A tyrosine sat on one of the helices of our target, offering a binder both a broad ring to lean on and a hydroxyl for hydrogen bonding. The target was a bacterial ABC transporter Uup C-terminal domain-containing protein, and the binder was a nanobody, numbered here sequentially along its chain. All the structures and binding effects you will hear about were predicted by computer, not measured at the bench.

The target sequence was: MEVMIMMSTDYVTTQLLQELSEAKTWPARYKQEIDRGSDLSHEIQEADKRIEELERRAKEAMKRLGCVSPETRSVYHGMADMLINWNDFKDSLG

The starting nanobody was: QVQLVESGGGLVQAGGSLRLSCAASGSISDADTMGWYRQAPGKQRELVAAIYLFGDTKYADSVKGRFTLSRDNAKNTVYLQMNSLKPEDTAVYYCNVNGFRSYWGQGTQVTVSS

That tyrosine was Tyr76, and the binder's CDR1 and CDR2 gathered around it. CDR3 lay against the target's Asp48, Ile51, Glu52 and Glu55 and reached to Ile84 and Asn87. Each design was compared with the template, meaning the best sequence up to that point.

We began with D32G in CDR1, and predicted affinity increased greatly. The binder's Asp32 had only grazed the target's Tyr76, whereas glycine hydrogen-bonded to it through the backbone. Binder Gln44 also gained contact with target Ser92, while binder Ala31 lost its packing on Lys59 and Tyr76. Shedding a negative charge near an acidic surface may have let the loop settle. This became the template.

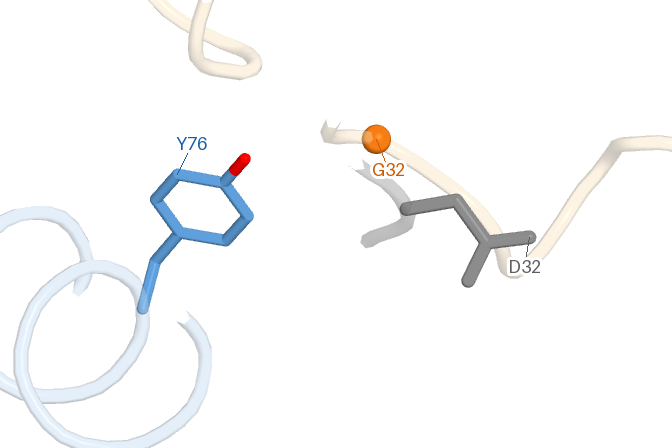
D32G beside the target's Tyr76, with the old side chain gray, the new one orange and target residues blue. Here and below, any dashes link polar atoms that lie close in one sampled model; the discussion ignores those that don't recur across predictions.

The F54Y/G99H design was predicted to bind far less strongly than the template. In CDR2, Phe54 had rested on the target's Arg73 and Tyr76, and in CDR3, Gly99 had made a backbone hydrogen bond to Asn87. The variant could not be placed reliably on the target. Either added bulk could have been responsible, and we kept neither change.

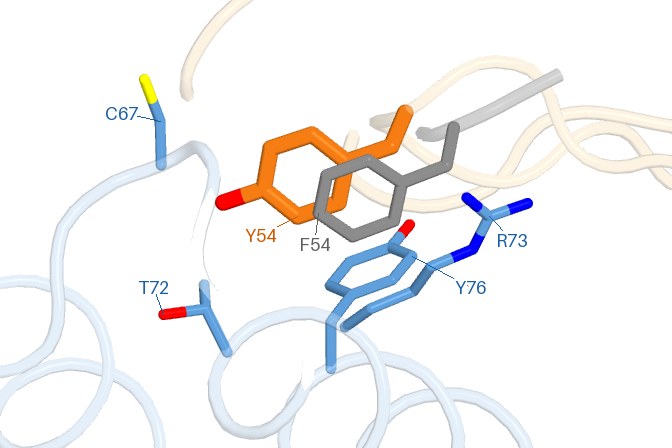
F54Y with the target's Cys67, Thr72, Arg73 and Tyr76.

With F100Q/S102H applied to CDR3, predicted binding was reduced, so the template stayed. Phe100 had covered the target's Asp48, Ile51 and Glu52, but glutamine merely brushed Glu55 and Asn87. His102 traded serine's hydrogen bond to Asn87 for packing there and a bond to Asp88. The binder's Thr33 and Gln44 lost contacts too. Losing the ring was a plausible cause, though the two changes were not separated.

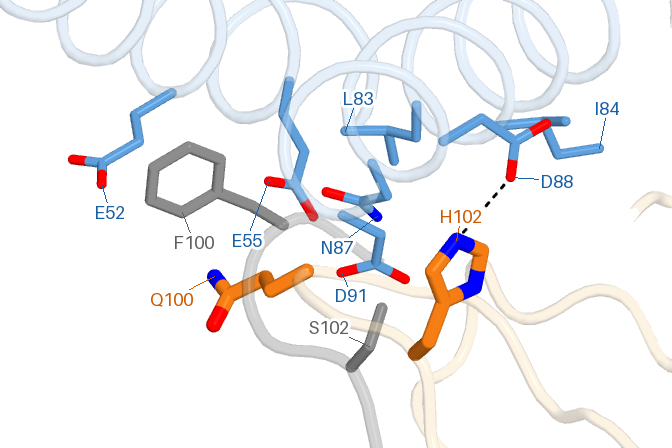
F100Q/S102H with the target's Glu52, Glu55, Leu83, Ile84, Asn87, Asp88 and Asp91.

Here was the takeaway for T33I in CDR1: modelled binding deteriorated sharply. Thr33 had hydrogen-bonded to the target's Tyr76 through both backbone and side chain. Isoleucine, larger and lacking a hydroxyl, left no dependable binding arrangement, perhaps because space was tight. Threonine stayed.

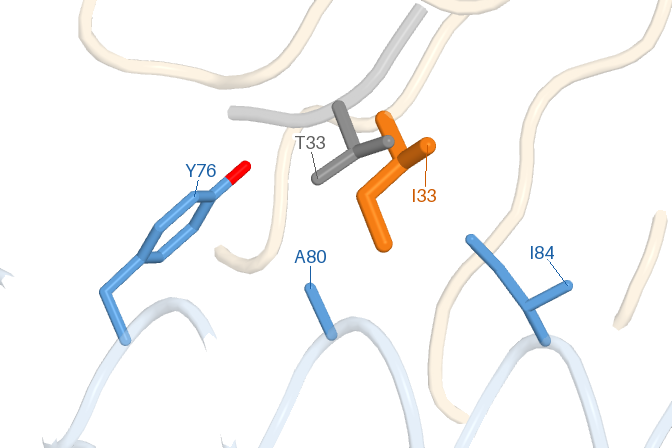
T33I with the target's Tyr76, Ala80 and Ile84.

For L53I/G99S, predicted affinity increased. Ile53 in CDR2 kept leucine's packing and backbone bond to the target's Tyr76, and Ser99 kept glycine's backbone bond to Asn87. Binder Tyr52 gained packing on target Asp81, while binder Thr33 lost a hydrogen bond to Tyr76. Such small shifts did not really explain the gain, although both replacements could stiffen a loop. The pair entered the template.

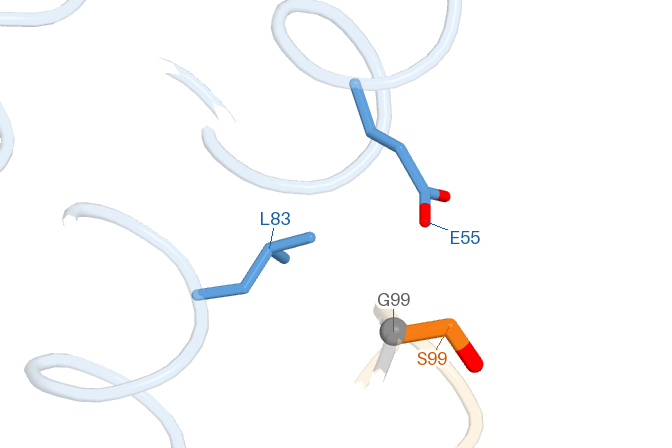
G99S with the target's Glu55 and Leu83.

The D56E/F100L design was expected to bind much more weakly and was dropped. Glu56 in CDR2 preserved aspartate's salt bridge to the target's Arg73 and hydrogen bond to His77, and added packing on His77. Leu100 kept the backbone bond to Glu55 and leaned on that residue, but gave up Asp48, Ile51 and Glu52. That suggested a greasy side chain could not simply replace the ring, though Glu56 may have contributed.

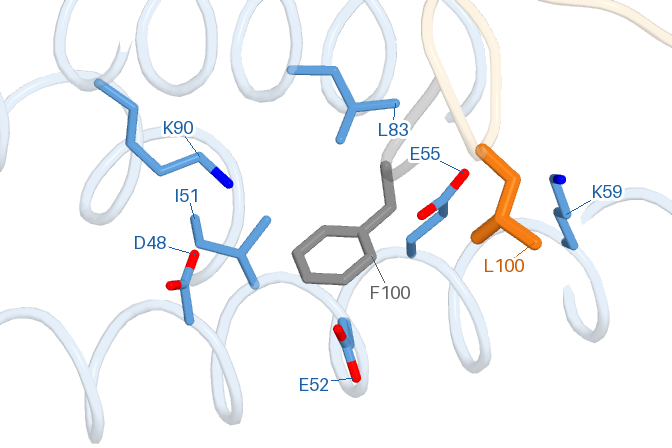
F100L with the target's Asp48, Ile51, Glu52, Glu55, Lys59, Leu83 and Lys90.

With D30F in CDR1, computed binding was greatly reduced. Asp30 had packed against the target's Lys59 and formed a salt bridge with it. Phenylalanine still touched Lys59 and reached Met62, but the extra nonpolar contact apparently could not repay the lost charge pair. We kept aspartate.

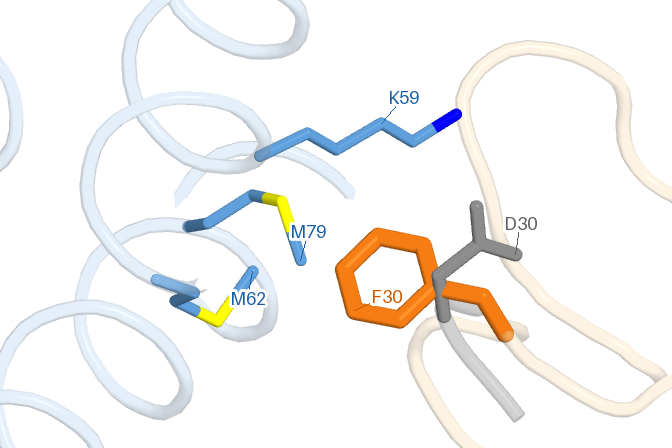
D30F with the target's Lys59, Met62 and Met79.

The takeaway for K58P/F100E was that predicted binding deteriorated badly, with no credible complex emerging. Lys58 in CDR2 had made only glancing contact with the target's Ile84, but proline could distort its backbone. Glutamate at 100 would bring a negative charge to where the ring had met Asp48, Glu52 and Glu55. Either might have sufficed, and both were discarded.

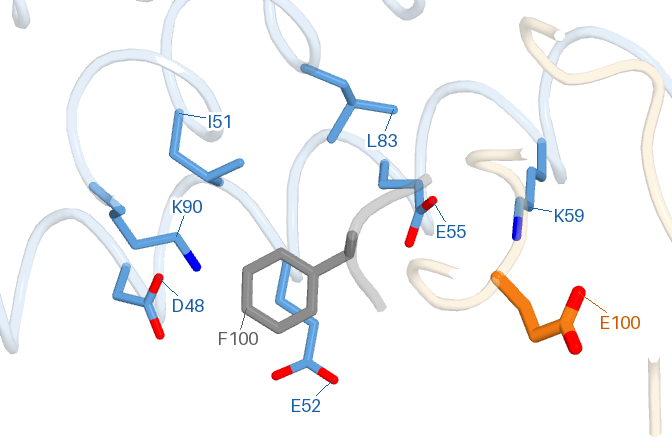
F100E laid onto the earlier design's pose, with the target's Asp48, Ile51, Glu52, Glu55, Lys59, Leu83 and Lys90.

The A31V/T33S design's predicted affinity decreased, leaving the template as it was. Both CDR1 positions touched the target only lightly before and after, with Val31 now reaching Met79 and Ser33 no longer reaching Ala80. Binder Arg101 gained a salt bridge to target Glu52, while binder Tyr52 lost its packing on Asp81. These contacts offered no clear explanation.

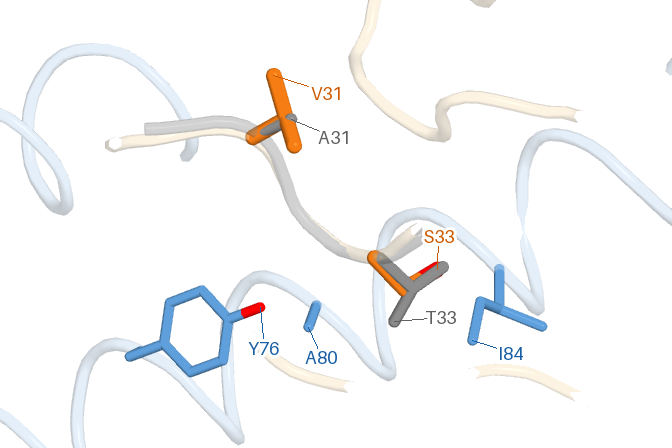
T33S/A31V with the target's Tyr76, Ala80 and Ile84.

The I53V design was predicted to bind about as strongly as the template. Valine made the same backbone bond and packing with the target's Tyr76, so isoleucine's extra carbon seemed to matter little. With nothing gained, we retained Ile53.

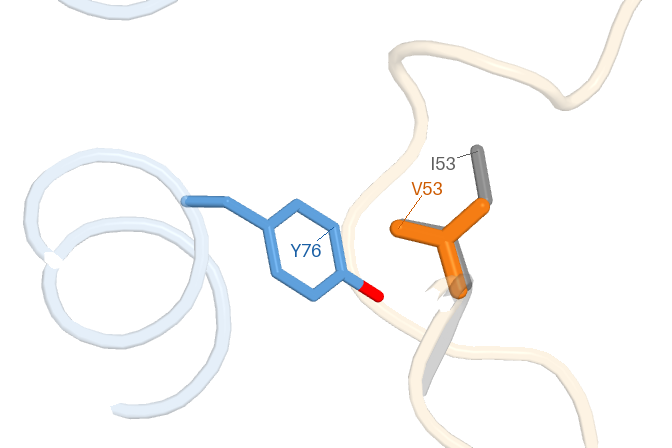
I53V beside the target's Tyr76.

With F54N applied, modelled binding was reduced. Where the ring had packed on the target's Arg73 and Tyr76, asparagine only skimmed those residues and His77. Binder Asp56 gained packing on His77, but a small amide was probably a poor substitute for a flat aromatic face. Phe54 stayed.

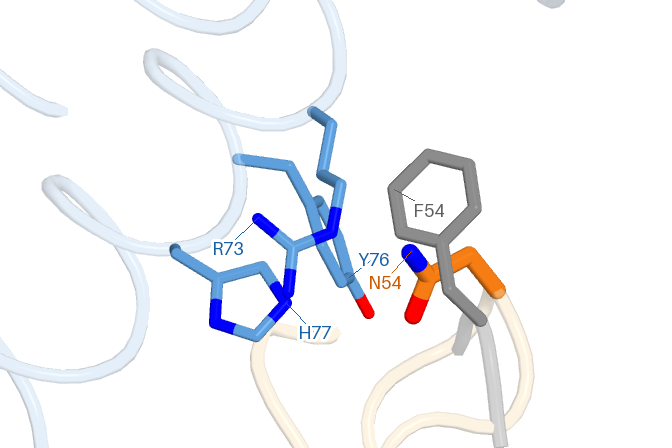
F54N with the target's Arg73, Tyr76 and His77.

For F54T, the takeaway was that predicted binding deteriorated, and it too was set aside. Threonine still packed on the target's Arg73 and Tyr76 and added a hydrogen bond to His77. The binder's Asp56 also packed on His77, and its Arg101 paired with Glu52. So more contacts did not make a better design, presumably because the ring's broad surface was worth more.

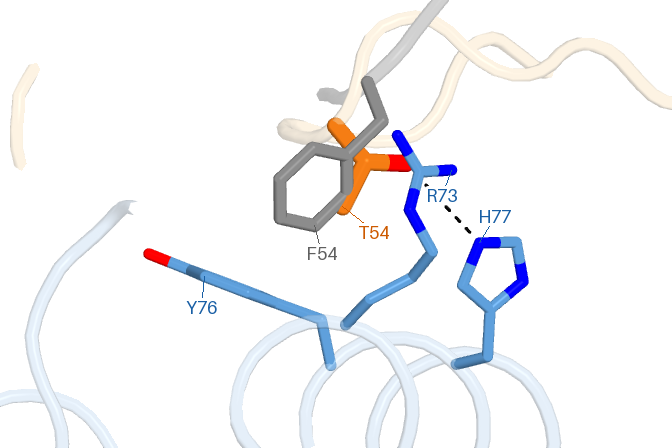
F54T with the target's Arg73, Tyr76 and His77.

With Y52R in CDR2, predicted affinity decreased steeply. The binder's Tyr52 had lain against the target's Tyr76, His77, Ala80 and Asp81, hydrogen-bonding to that aspartate. Arginine might in principle pair with Asp81, yet no trustworthy placement was found. A long, flexible, charged chain probably could not fill the ring's place, and we rejected it.

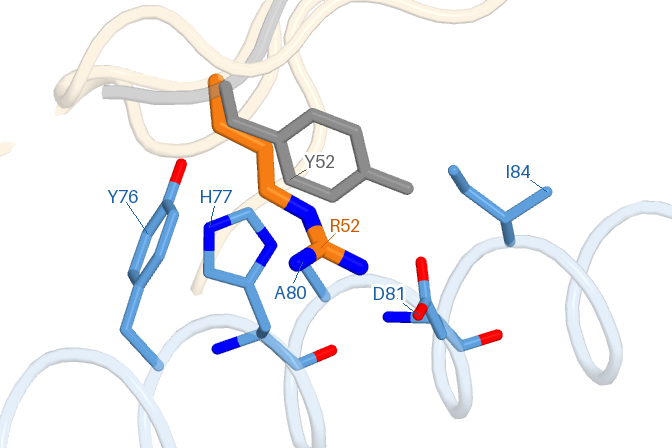
Y52R laid onto the earlier design's pose, with the target's Tyr76, His77, Ala80, Asp81 and Ile84.

The Y52F/I53L design was computed to bind far less strongly and was not kept. Phe52 still packed on the target's Tyr76, His77 and Ala80 and reached Ile84, but lost Asp81 and its hydrogen bond. Leu53 made the same contacts as isoleucine, and binder Thr33 regained a bond to Tyr76. The missing hydroxyl was the likelier culprit, although going back to leucine may also have cost something.

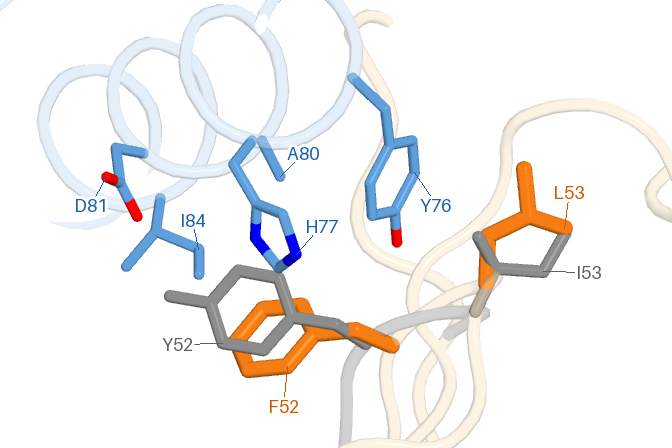
Y52F/I53L with the target's Tyr76, His77, Ala80, Asp81 and Ile84.

With G32N/S102T applied, predicted binding was enhanced. Asn32 kept the backbone bond to the target's Tyr76, added a hydrogen bond to Glu55 and packed on Met79 and Ala80. Unlike the original aspartate, a neutral amide can donate a hydrogen bond to glutamate without repulsion. Thr102 packed on Asn87 in place of serine's hydrogen bond. Binder Phe100 gained Leu83, while binder Asp30 and Asn98 lost packing on Lys59 and Ile84, respectively. Asn32 looked the likelier contributor, but the changes came together, and together they entered the template.

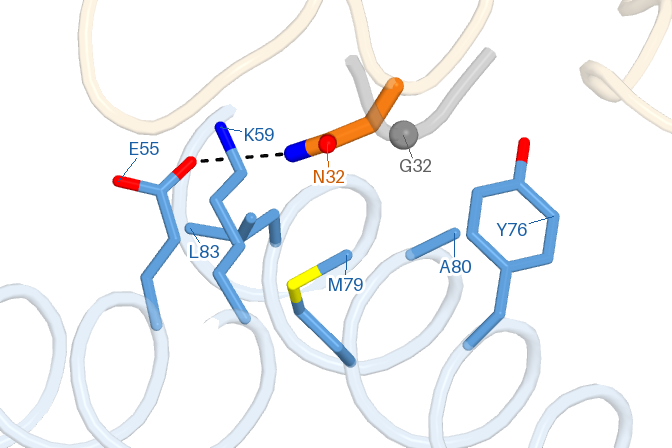
G32N with the target's Glu55, Lys59, Tyr76, Met79, Ala80 and Leu83.

The takeaway for D30N/I53S was that modelled binding deteriorated severely, without a convincing docked structure. Asp30, by then bonded to the target's Lys59 through its backbone, lost its charge. Position 53 lost the hydrocarbon side chain that had packed on Tyr76. We could not apportion the damage, and kept neither change.

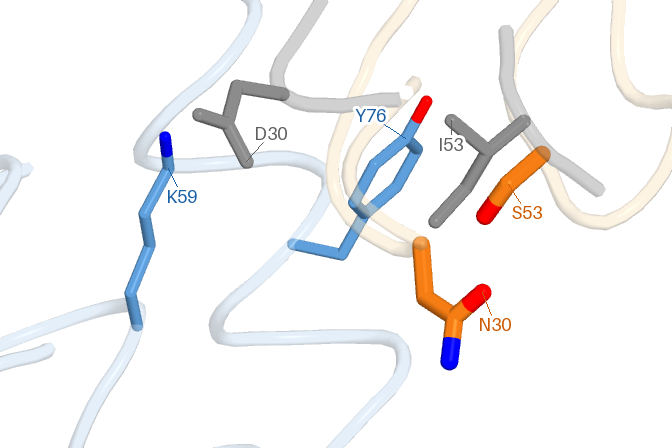
I53S/D30N with the target's Lys59 and Tyr76.

The Y52W design's predicted affinity decreased greatly, and its position on the target was uncertain. Tryptophan was probably too bulky for the spot against the target's Tyr76, His77 and Ala80, and it lacked the hydroxyl that had reached Asp81. Tyrosine stayed.

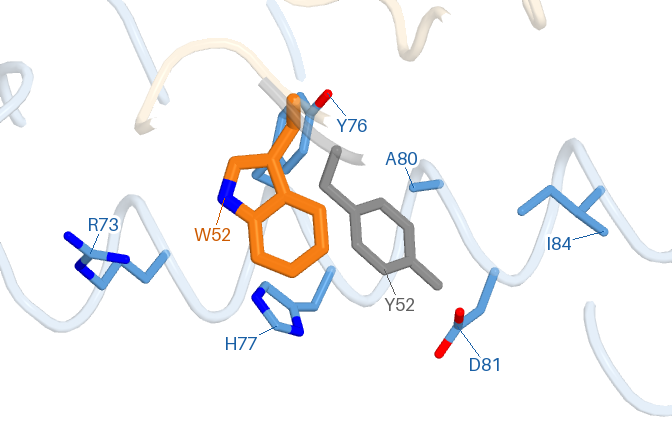
Y52W with the target's Arg73, Tyr76, His77, Ala80, Asp81 and Ile84.

The best design overall was therefore the template carrying D32N/L53I/G99S/S102T relative to the start. It was predicted to bind far better than the starting nanobody, with a confidently modelled interface.

Its sequence was: QVQLVESGGGLVQAGGSLRLSCAASGSISDANTMGWYRQAPGKQRELVAAIYIFGDTKYADSVKGRFTLSRDNAKNTVYLQMNSLKPEDTAVYYCNVNSFRTYWGQGTQVTVSS

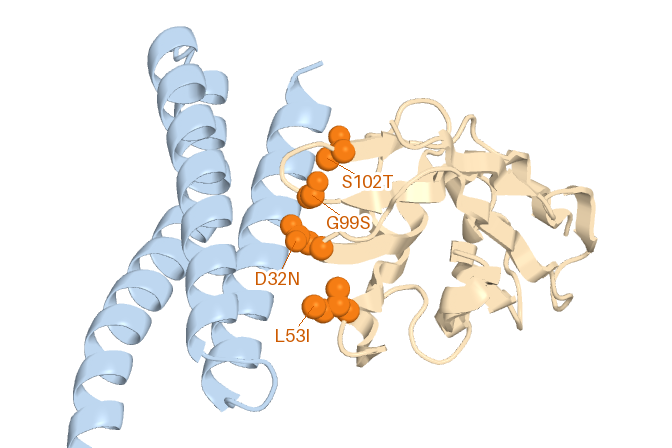
The final complex, with the target pale blue, the binder pale orange and the side chains that differ from the start as orange spheres.

So what did this target want? The predictions favored a binder wrapped around the target's Tyr76. In CDR2, that meant tyrosine at 52, with its hydroxyl on Asp81, a branched nonpolar residue such as isoleucine or valine at 53, and phenylalanine at 54 against Arg73, with Asp56 supplying a salt bridge. In CDR1, they favored aspartate at 30 near Lys59, a neutral residue at 32, with asparagine able to reach Glu55, and threonine at 33.

In CDR3, the favored designs kept phenylalanine at 100 over the target's Ile51 and its acidic neighbors, while Asn98, Ser99 and Thr102 met Asn87. The framework's Tyr37, Gln44 and Arg45 completed the modelled interface at the target's Asp88, Ser92 and Asp91. The predictions argued against replacing the rings at 52, 54 and 100, adding bulk at 33, or bringing negative charge to the acidic patch around Glu55, and a new contact often failed to make up for what a change took away.